The target is a DNA-binding protein from Gammaproteobacteria.

Target sequence (residues unprefixed): MSKDKWNLDLCGIALFAEMCGVTYDEAAQWAEDGTVPSIQMGCFRMINLARFRDDMDRGKTIFRAGGYGDD

Starting antibody Fv (heavy chain H:, light chain L:, each numbered sequentially): VH: QVQLQQPGTELVKPGASVKLSCKASGYTFTNHAIHWVKQRPGQGLEWIGHIFPLYDFINYNEKFKRMATLTVDKSSSTAYMQLSSLTSEDSAVYYCARRGDRGDNYFLYWGQGTSVTVSS VL: EIQMTQTTSSLSASLGDRVTISCRASQDINNYLNWYQQKPDGTVKLLIYYASNLHSGVPSRFSGSGSGTDYSLTISNLEQEDIATYFCQQSLNGIVTFGGGTKLEIK

Predicted structure:
Amino acid sequence: MSKDKWNLDLCGIALFAEMCGVTYDEAAQWAEDGTVPSIQMGCFRMINLARFRDDMDRGKTIFRAGGYGDD
Amino acid sequence: QVQLQQPGTELVKPGASVKLSCKASGYTFTNHAIHWVKQRPGQGLEWIGHIFPLYDFINYNEKFKRMATLTVDKSSSTAYMQLSSLTSEDSAVYYCARRGDRGDNYFLYWGQGTSVTVSS
Amino acid sequence: EIQMTQTTSSLSASLGDRVTISCRASQDINNYLNWYQQKPDGTVKLLIYYASNLHSGVPSRFSGSGSGTDYSLTISNLEQEDIATYFCQQSLNGIVTFGGGTKLEIK
């Protein structure tokens, strides 16, 4: 098994912002208002990166507030 | 110390392709996007796009997506930009850049730039 | 996309002067505005982020101000090393745009 275990099905807000090239506040707003799929895990909100990628692979090109709920 | 290393010059014939490199050091390469920026002589800066190495997540400026291709080699911590079908309008300095830490939205680290000359 | 305009493309001043470089956005960018210095050799570095925050190691004679669509970079007590081109850049969203640059020369 590789030491580089990057099985990030869930992704923190800061890393997601870096990946998308947007501000932290913008990514946080997207998670809060359902523009992107996220999960509340205790006191942390995490991006559901697997679902985000799957939807893009299926051709989703428009992400709007309220498009996702909690996974 | 974060460093982005670029070769200084490339001389290319019209219609050819060139592959520019940006070797990163001093940080975990897969945790940060590499951005590419074009500057024609005496002109401003144009953002070309970015690549996030962990997932090969790529976003292009629409103006450049037909001629620029972004890739990475994670094993060598090197980002690449291939520019195809070059014309004299593509003669420019090309920078790679990385944002600061923790989702900062400014470009803190810059390569020295590669001067590409397309000579007819 | 958000367009950034620096109407002054070149500016001459004397050592010790106070100079102001302007930058205007095509829409309200809520202080998400950065300033960069490009030296004559092509070296680029960050000066100011979020309109007014001075980056670590940048001399205190540099300052940023403005809000909404109108922003300024001010250099007090101009020094020889300040010969450079200065760029603004909006950071409101993921589409990165830069101003056209203002080249500062010393008389």
């Amino acid at each position: 098994m590789s030491k580089d275990k990057w099985n990030l099905d869930l992704c923190g807000i800061a890393l997601f912002a870096e990946m998308c090239g947007v501000t932290y506040d913008e990514a946080a707003q997207w998670a809060e208002d359902g523009t992107v799929p996220s999960i509340q895990m205790g006191c942390f909100r995490m991006i559901n990166l697997a679902r985000f990628r799957d939807d893009m692979d299926r051709g989703k090109t428009i992400f709007r507030a309220g498009g996702y709920g909690d996974d | 110390q974060v460093q982005l290393q670029q070769p200084g010059t490339e001389l290319v014939k019209p219609g050819a392709s060139v592959k520019l490199s940006c070797k990163a050091s001093g940080y975990t390469f897969t945790n940060h996007a590499i951005h590419w920026v074009k500057q024609r002589p005496g002109q401003g800066l144009e953002w070309i796009g970015h690549i996030f190495p962990l997932y090969d997540f790529i976003n292009y400026n629409e103006k450049f997506k037909r001629m620029a291709t972004l890739t990475v080699d994670k094993s060598s911590s090197t980002a690449y930009m291939q520019l195809s079908s070059l014309t004299s309008e593509d003669s420019a300095v090309y920078y790679c850049a990385r944002r600061g830490d923790r989702g900062d939205n400014y470009f803190l680290y810059w390569g020295q730039g590669t001067s590409v000359t397309v000579s007819s | 996309e958000i367009q950034m305009t620096q109407t002054t493309s070149s500016l001459s001043a004397s050592l010790g002067d106070r100079v102001t470089i302007s930058c205007r956005a095509s829409q309200d960018i809520n202080n998400y505005l950065n300033w960069y210095q490009q030296k004559p050799d092509g070296t680029v570095k960050l000066l100011i982020y979020y309109a007014s925050n001075l980056h670590s190691g940048v001399p205190s004679r540099f300052s940023g101000s403005g809000s909404g669509t109108d922003y300024s970079l001010t250099i007090s007590n101009l020094e020889q090393e300040d010969i450079a081109t200065y760029f603004c850049q909006q950071s409101l969203n993921g589409i990165v745009t830069f101003g056209g640059g203002t080249k500062l020369e010393i008389k």

All structures and binding effects described here were computed, and none was measured.

## Candidate 1

Once H:R99→F was introduced in CDR-H3, predicted binding was essentially unchanged from the reference, meaning the best design so far, here the starting antibody. The phenylalanine lay against target G21, where the lack of a side chain can leave room for a flat ring. The starting antibody could not be placed reliably on the target, so there were no arginine contacts to compare. The mutation was not kept.

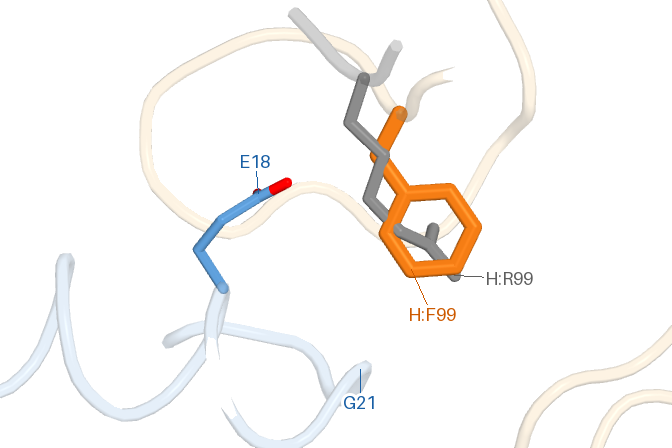
H:R99→F near target E18 and G21, with the old side chain gray, the new one orange and target residues blue. In every panel, a dashed line is a polar contact in that particular model; a bond that most other predictions lack is treated as absent in the text.

## Candidate 2

Relative to the reference, H:F52→L in CDR-H2 weakened the predicted association. Leucine is still hydrophobic but lacks the broad face of an aromatic ring. Neither antibody settled into a credible pose, so the loss could not be traced to a contact.

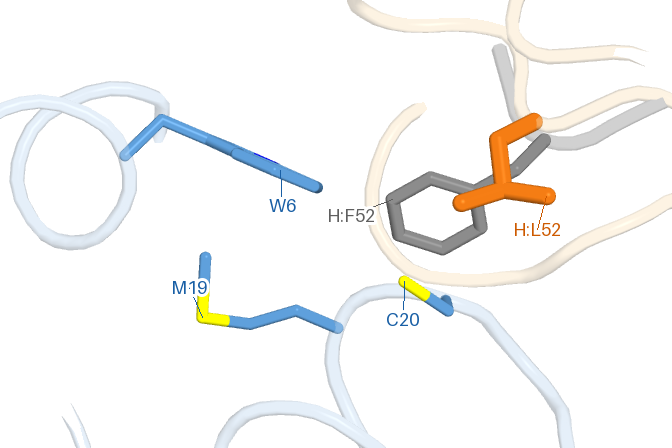
H:F52→L with target W6, M19 and C20, the old binder superposed on the new pose.

## Candidate 3

With L:G94→Y in place in CDR-L3, predicted binding was weaker than for the reference. Tyrosine adds bulk and restricts a backbone that glycine leaves free. Either might have mattered, but the binding mode was uncertain both before and after.

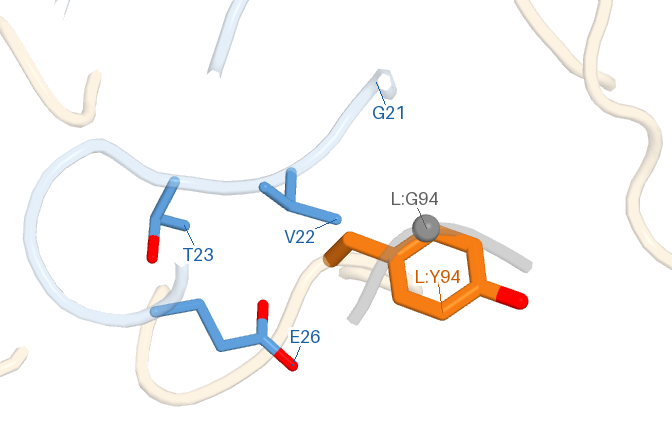
L:G94→Y beside target G21, V22, T23 and E26.

## Candidate 4

Once H:F57→L was introduced in CDR-H2, the modelled interaction weakened. This was another exchange of a ring for a smaller, branched hydrophobe. It hinted that greasiness alone was insufficient here, although no dependable pose showed why.

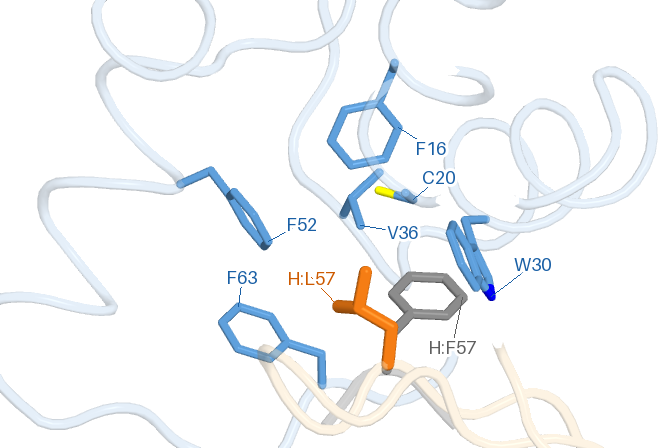
H:F57→L with target F16, C20, W30 and F52 among the residues drawn, the old binder superposed on the new pose.

## Candidate 5

Relative to the reference, H:R99→L weakened the predicted association, and the complex remained poorly defined. Leucine removes the charge and hydrogen-bond donors of arginine, as phenylalanine had done without penalty. Perhaps the flat ring had offered some compensation that leucine could not.

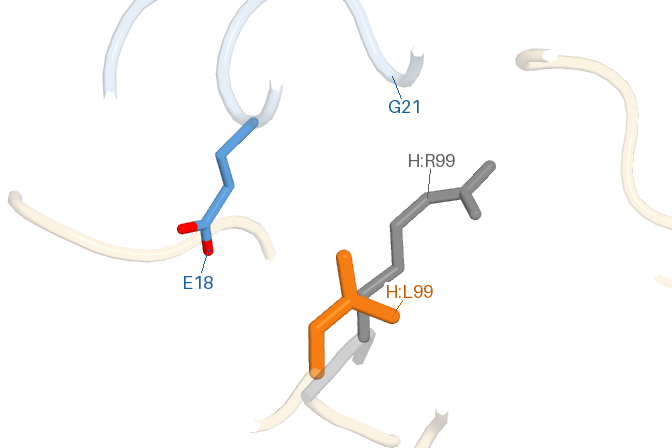
H:R99→L near target E18 and G21.

## Candidate 6

With H:L54→F in CDR-H2 and H:N105→R in CDR-H3 both in place, predicted binding was weaker than for the reference. Both mutations enlarged a side chain, and the second added a positive charge. They came together and yielded no trustworthy pose, so neither could be singled out.

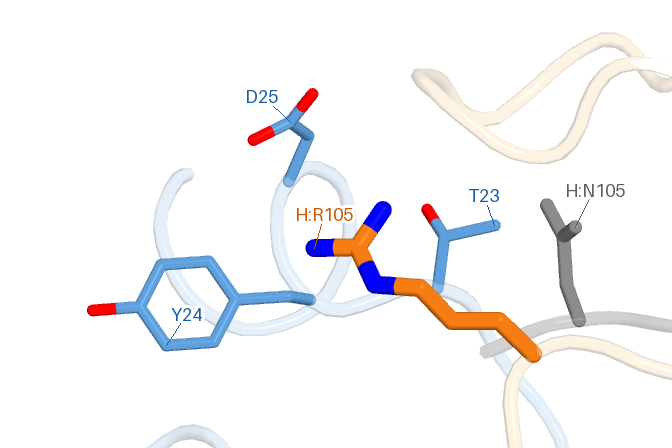
H:N105→R near target T23, Y24 and D25.

## Candidate 7

Once H:L54→W was introduced, the modelled interaction weakened. This time an aromatic residue was tested alone at the position, and the result suggested that extra bulk was unwelcome there. The antibody's placement was too uncertain to identify a clash.

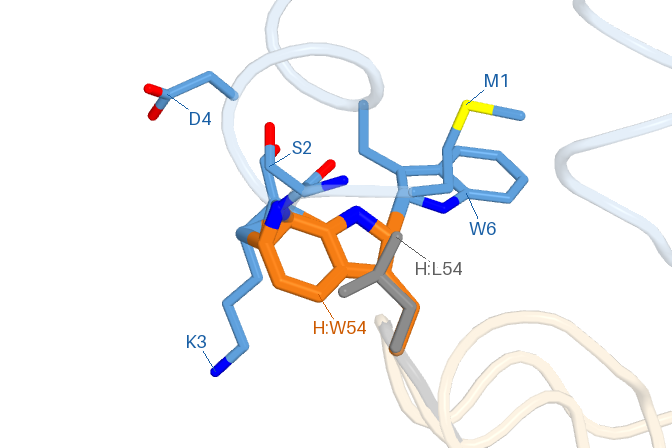
H:L54→W with target M1 to D4 and W6, the old binder superposed on the new pose.

## Candidate 8

Relative to the reference, H:A33→L in CDR-H1 weakened the predicted association. This position typically lies close to the other heavy-chain loops, where a leucine might crowd its neighbours. That remained conjecture, since no reliable contacts emerged, and the starting antibody stayed the reference.

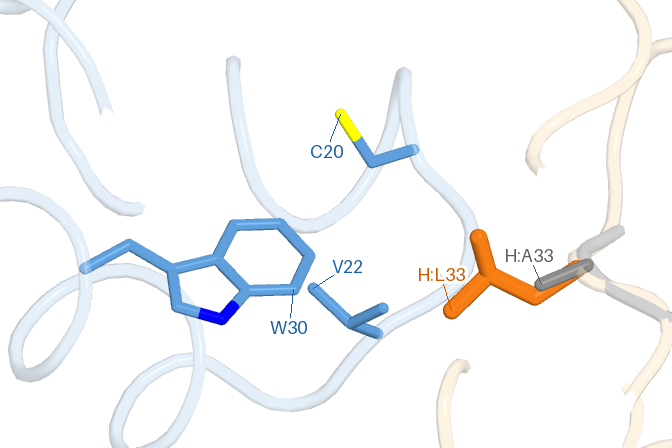
H:A33→L with target C20, V22 and W30, the old binder superposed on the new pose.

## Candidate 9

With H:R102→P in place in CDR-H3, predicted binding was stronger than for the reference. The antibody now adopted a defined pose, with the proline resting against target A14 and E18, a turn apart on a helix. Proline offers a compact nonpolar ring and restricts the backbone, so it may have both fitted the helix surface and steadied the loop. This candidate became the reference.

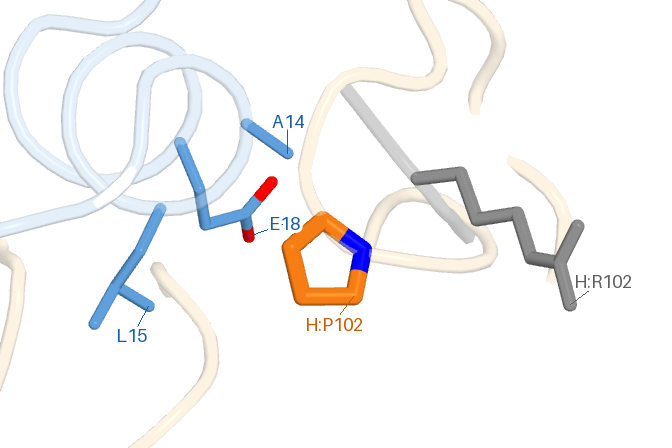
H:R102→P against target A14, L15 and E18.

## Candidate 10

Once L:L92→M was introduced in CDR-L3, the modelled interaction stayed about the same. Leucine had only grazed target T23 and E26, and methionine did likewise, as one might expect of similar hydrophobes at the rim of an interface. Elsewhere, H:Y55 lost its contact with target R53 at no evident net cost. The mutation was set aside.

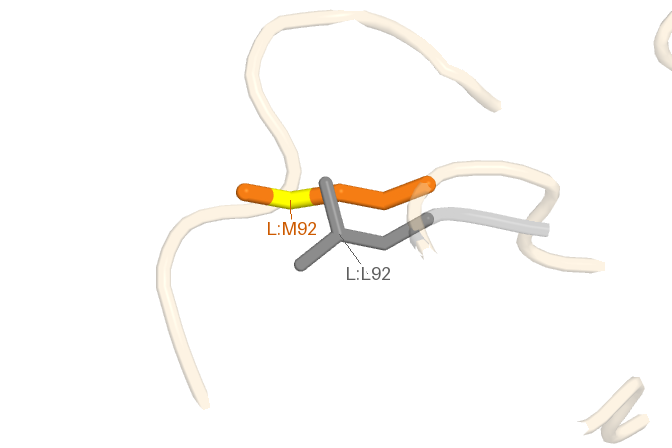
L:L92→M, with no target residue close enough to be drawn.

## Candidate 11

Relative to the reference, L:Y32→Q in CDR-L1 strengthened the predicted association. The tyrosine had hydrogen-bonded to target D25, whereas glutamine merely brushed T23 and E26, so the benefit probably arose elsewhere. H:R99 gained a hydrogen bond to the backbone of target A17, and the L:N93 backbone gained one to E26. Meanwhile, H:Y55 lost contact with R53, and H:G103 lost a backbone-to-backbone bond with A14.

My reading is that the slimmer side chain allowed the antibody to seat itself differently, with a favourable net exchange of contacts. This candidate, which also carried H:P102, became the reference.

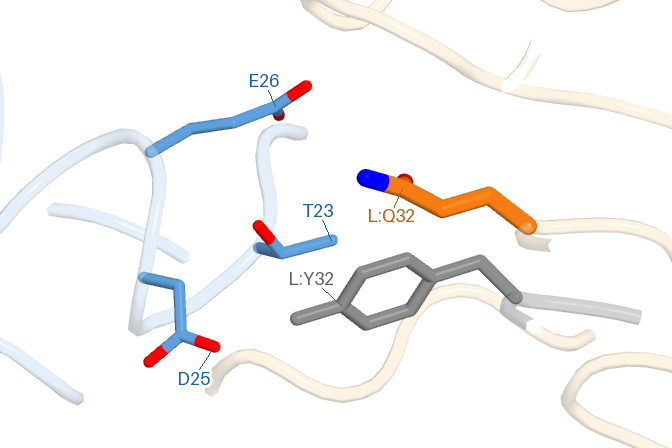
L:Y32→Q near target T23, D25 and E26.

## Candidate 12

With H:R99→G in place, predicted binding was far weaker than for the reference. The arginine had formed a salt bridge with target E18, lain against G21, and hydrogen-bonded to the backbone of A17, G21 and V22. With glycine, the defined pose disappeared.

The site spans the end of a helix and the following loop, where exposed carbonyls and a nearby carboxylate suit a guanidinium group. Phenylalanine had been tolerated only in the starting antibody, where there may have been no settled network to lose.

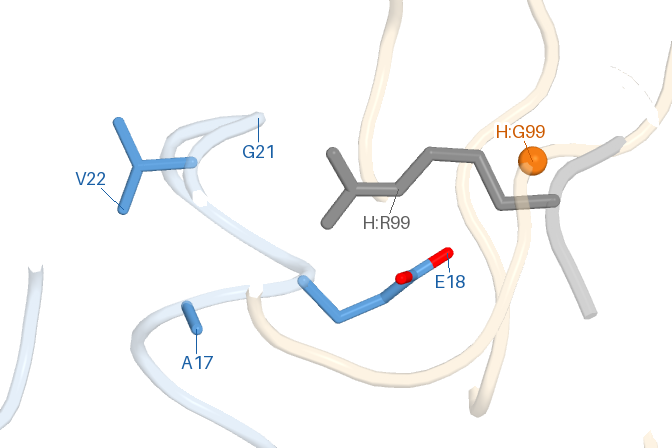
H:R99→G with target A17, E18, G21 and V22, the variant superposed on the earlier design's pose.

## Candidate 13

Once H:L54→Y was introduced, the modelled interaction weakened. Leucine had made only glancing contact with target L15, and tyrosine made no consistent contact at all. So small a loss hardly explains the result. Together with the tryptophan variant, it suggested that a large ring sat poorly in this part of CDR-H2. Leucine was retained.

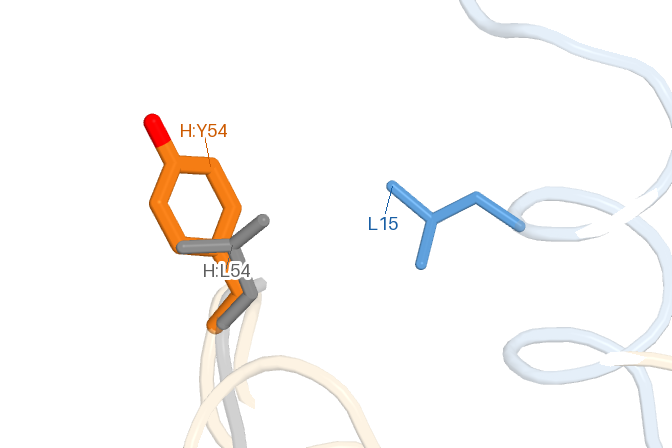
H:L54→Y near target L15.

## Candidate 14

Relative to the reference, H:N105→G together with L:L92→M strengthened the predicted association. The asparagine had rested on target T23, which glycine only skimmed, while L:M92 stayed at the fringe of E26 just as leucine had. Neither position gained a contact that would account for the improvement.

Since L:L92→M alone had been neutral, glycine was the likelier contributor, perhaps by relieving crowding near T23 or freeing the CDR-H3 backbone. That earlier test had preceded L:Y32→Q, however, and glycine was never tried alone. Both mutations were carried into the new reference.

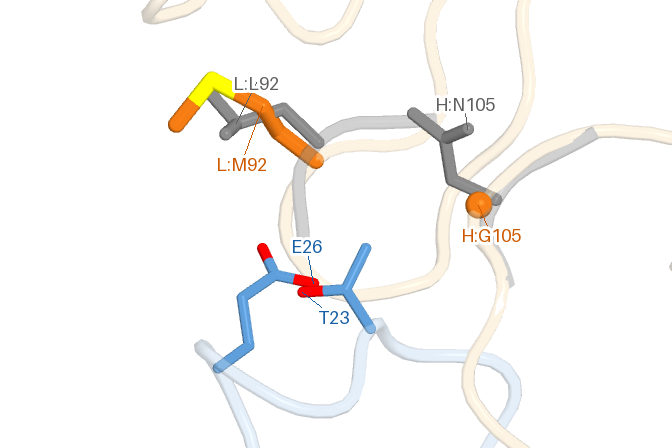
H:N105→G and L:L92→M near target T23 and E26.

## Candidate 15

With H:L54→F and H:F57→A in place, predicted binding was far weaker than for the reference. H:F57 had covered a hydrophobic patch formed by target M19, C20 and M56, while H:L54 had just reached L15. The double mutant had no well-defined pose. Alanine is too short to cover that patch, which makes it a plausible cause, but aromatic residues at H:54 had also been unfavourable, and the effects could not be separated.

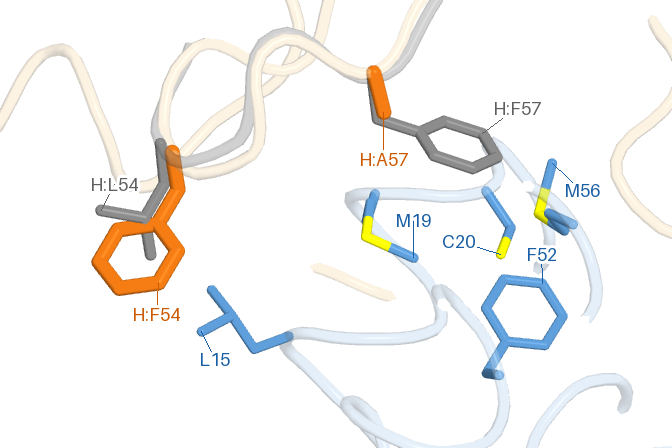
H:F57→A and H:L54→F with target L15, M19, C20, F52 and M56, the variant superposed on the earlier design's pose.

## Candidate 16

Once H:F57→Y and the reversion L:Q32→Y were introduced, the modelled interaction weakened. H:Y57 kept the contacts with target M19 and M56 but lost C20, possibly because its hydroxyl shifted the ring on this nonpolar surface. L:Y32 leaned on target T23, where glutamine had only brushed T23 and E26. The reversion undid an earlier gain and might alone explain the decline, so the cost of the hydroxyl remained unknown. Neither mutation was kept.

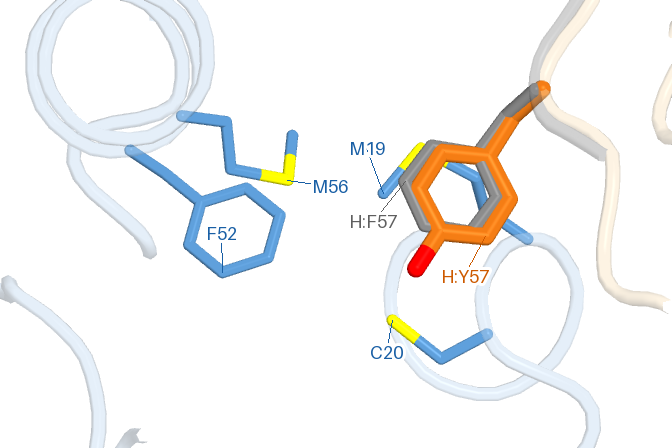
H:F57→Y against target M19, C20, F52 and M56.

## Candidate 17

Relative to the reference, H:F57→E greatly weakened the predicted association, and the antibody could no longer be placed reliably. The mutation removed the ring from target M19, C20 and M56 and offered a carboxylate instead. Burying a charge among these sulfur-containing, largely nonpolar side chains would carry a heavy desolvation cost. As a single mutation, it gave the clearest evidence that this position mattered.

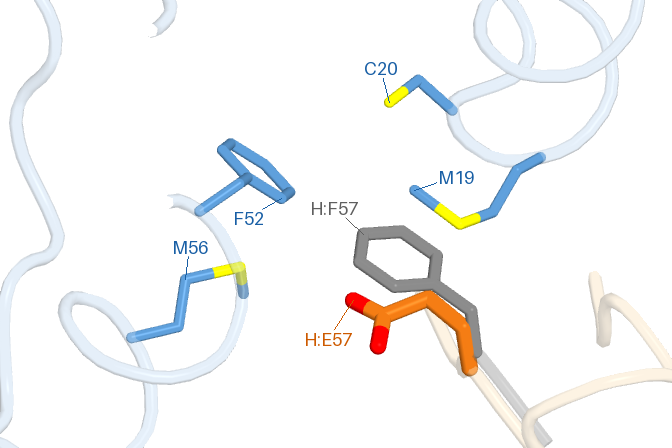
H:F57→E with target M19, C20, F52 and M56, the variant superposed on the earlier design's pose.

## Candidate 18

With H:F52→L in place, now in the improved background, predicted binding was weaker than for the reference. Phenylalanine had spanned target L15, E18 and M19, whereas leucine reached only M19. New contacts appeared elsewhere: H:A33 met E18, H:Y55 met L15, and L:Q32 hydrogen-bonded to E26. They apparently did not make up for the ring's coverage of the helix face, and phenylalanine was retained.

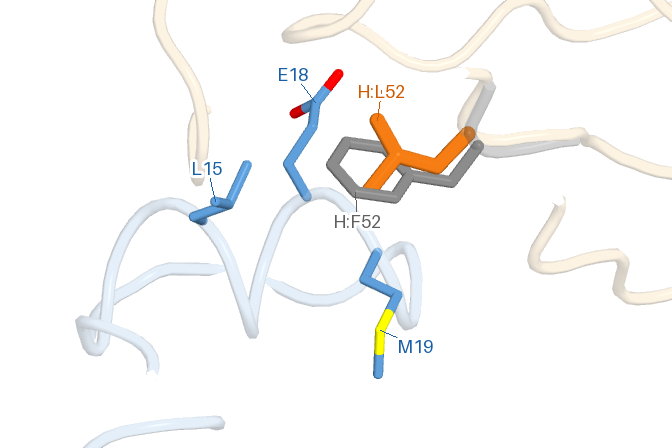
H:F52→L against target L15, E18 and M19.

## The resulting design

The best design was candidate 14, carrying H:R102→P, H:N105→G, L:Y32→Q and L:L92→M. It was predicted to bind far better than the starting antibody, although its modelled interface was only moderately certain.

Final sequence: VH: QVQLQQPGTELVKPGASVKLSCKASGYTFTNHAIHWVKQRPGQGLEWIGHIFPLYDFINYNEKFKRMATLTVDKSSSTAYMQLSSLTSEDSAVYYCARRGDPGDGYFLYWGQGTSVTVSS VL: EIQMTQTTSSLSASLGDRVTISCRASQDINNQLNWYQQKPDGTVKLLIYYASNLHSGVPSRFSGSGSGTDYSLTISNLEQEDIATYFCQQSMNGIVTFGGGTKLEIK

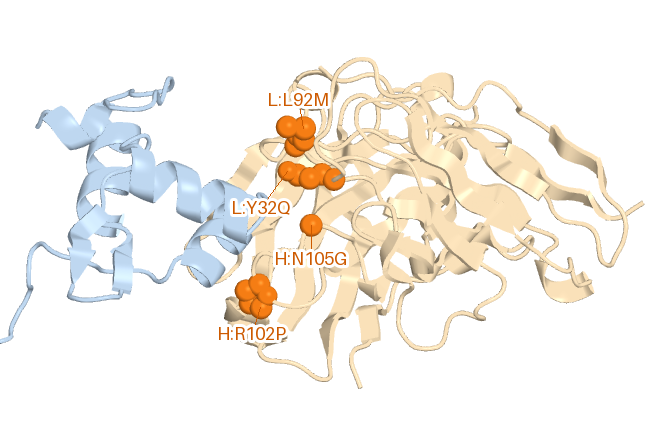
The whole final complex, with the target pale blue, the binder pale orange and the side chains that differ from the start as orange spheres.

## What this target wants

The predictions favoured a binder that gripped the target's helical stretch from A14 to C20 and the loop after it, mainly through the heavy chain. The polar anchor was arginine at H:99, pairing with E18 and bonding to the backbone of A17, G21 and V22. Target E18 also received backbone hydrogen bonds from H:A33 and H:G103, and the compact proline at H:102 rested on it and A14. Backbone bonds from H:G103 to Y24 and from L:N93 to E26 extended the site.

Around target M19, the predictions favoured aromatic rings. Phenylalanine at H:52 covered L15, E18 and M19, and phenylalanine at H:57 covered M19, C20 and M56. H:Y55 contacted M19 and L49, while H:H50 lay against C20 and hydrogen-bonded to the M19 backbone, though neither antibody position was varied.

Near target T23, smaller side chains appeared preferable: glutamine over tyrosine at L:32 and, less certainly, glycine at H:105. Leucine and methionine seemed interchangeable at L:92. The predictions argued against removing the H:99 arginine, shrinking either phenylalanine, putting an acidic residue at H:57, or placing a large ring at H:54. On weaker structural evidence, they also disfavoured added bulk at H:33 and L:94.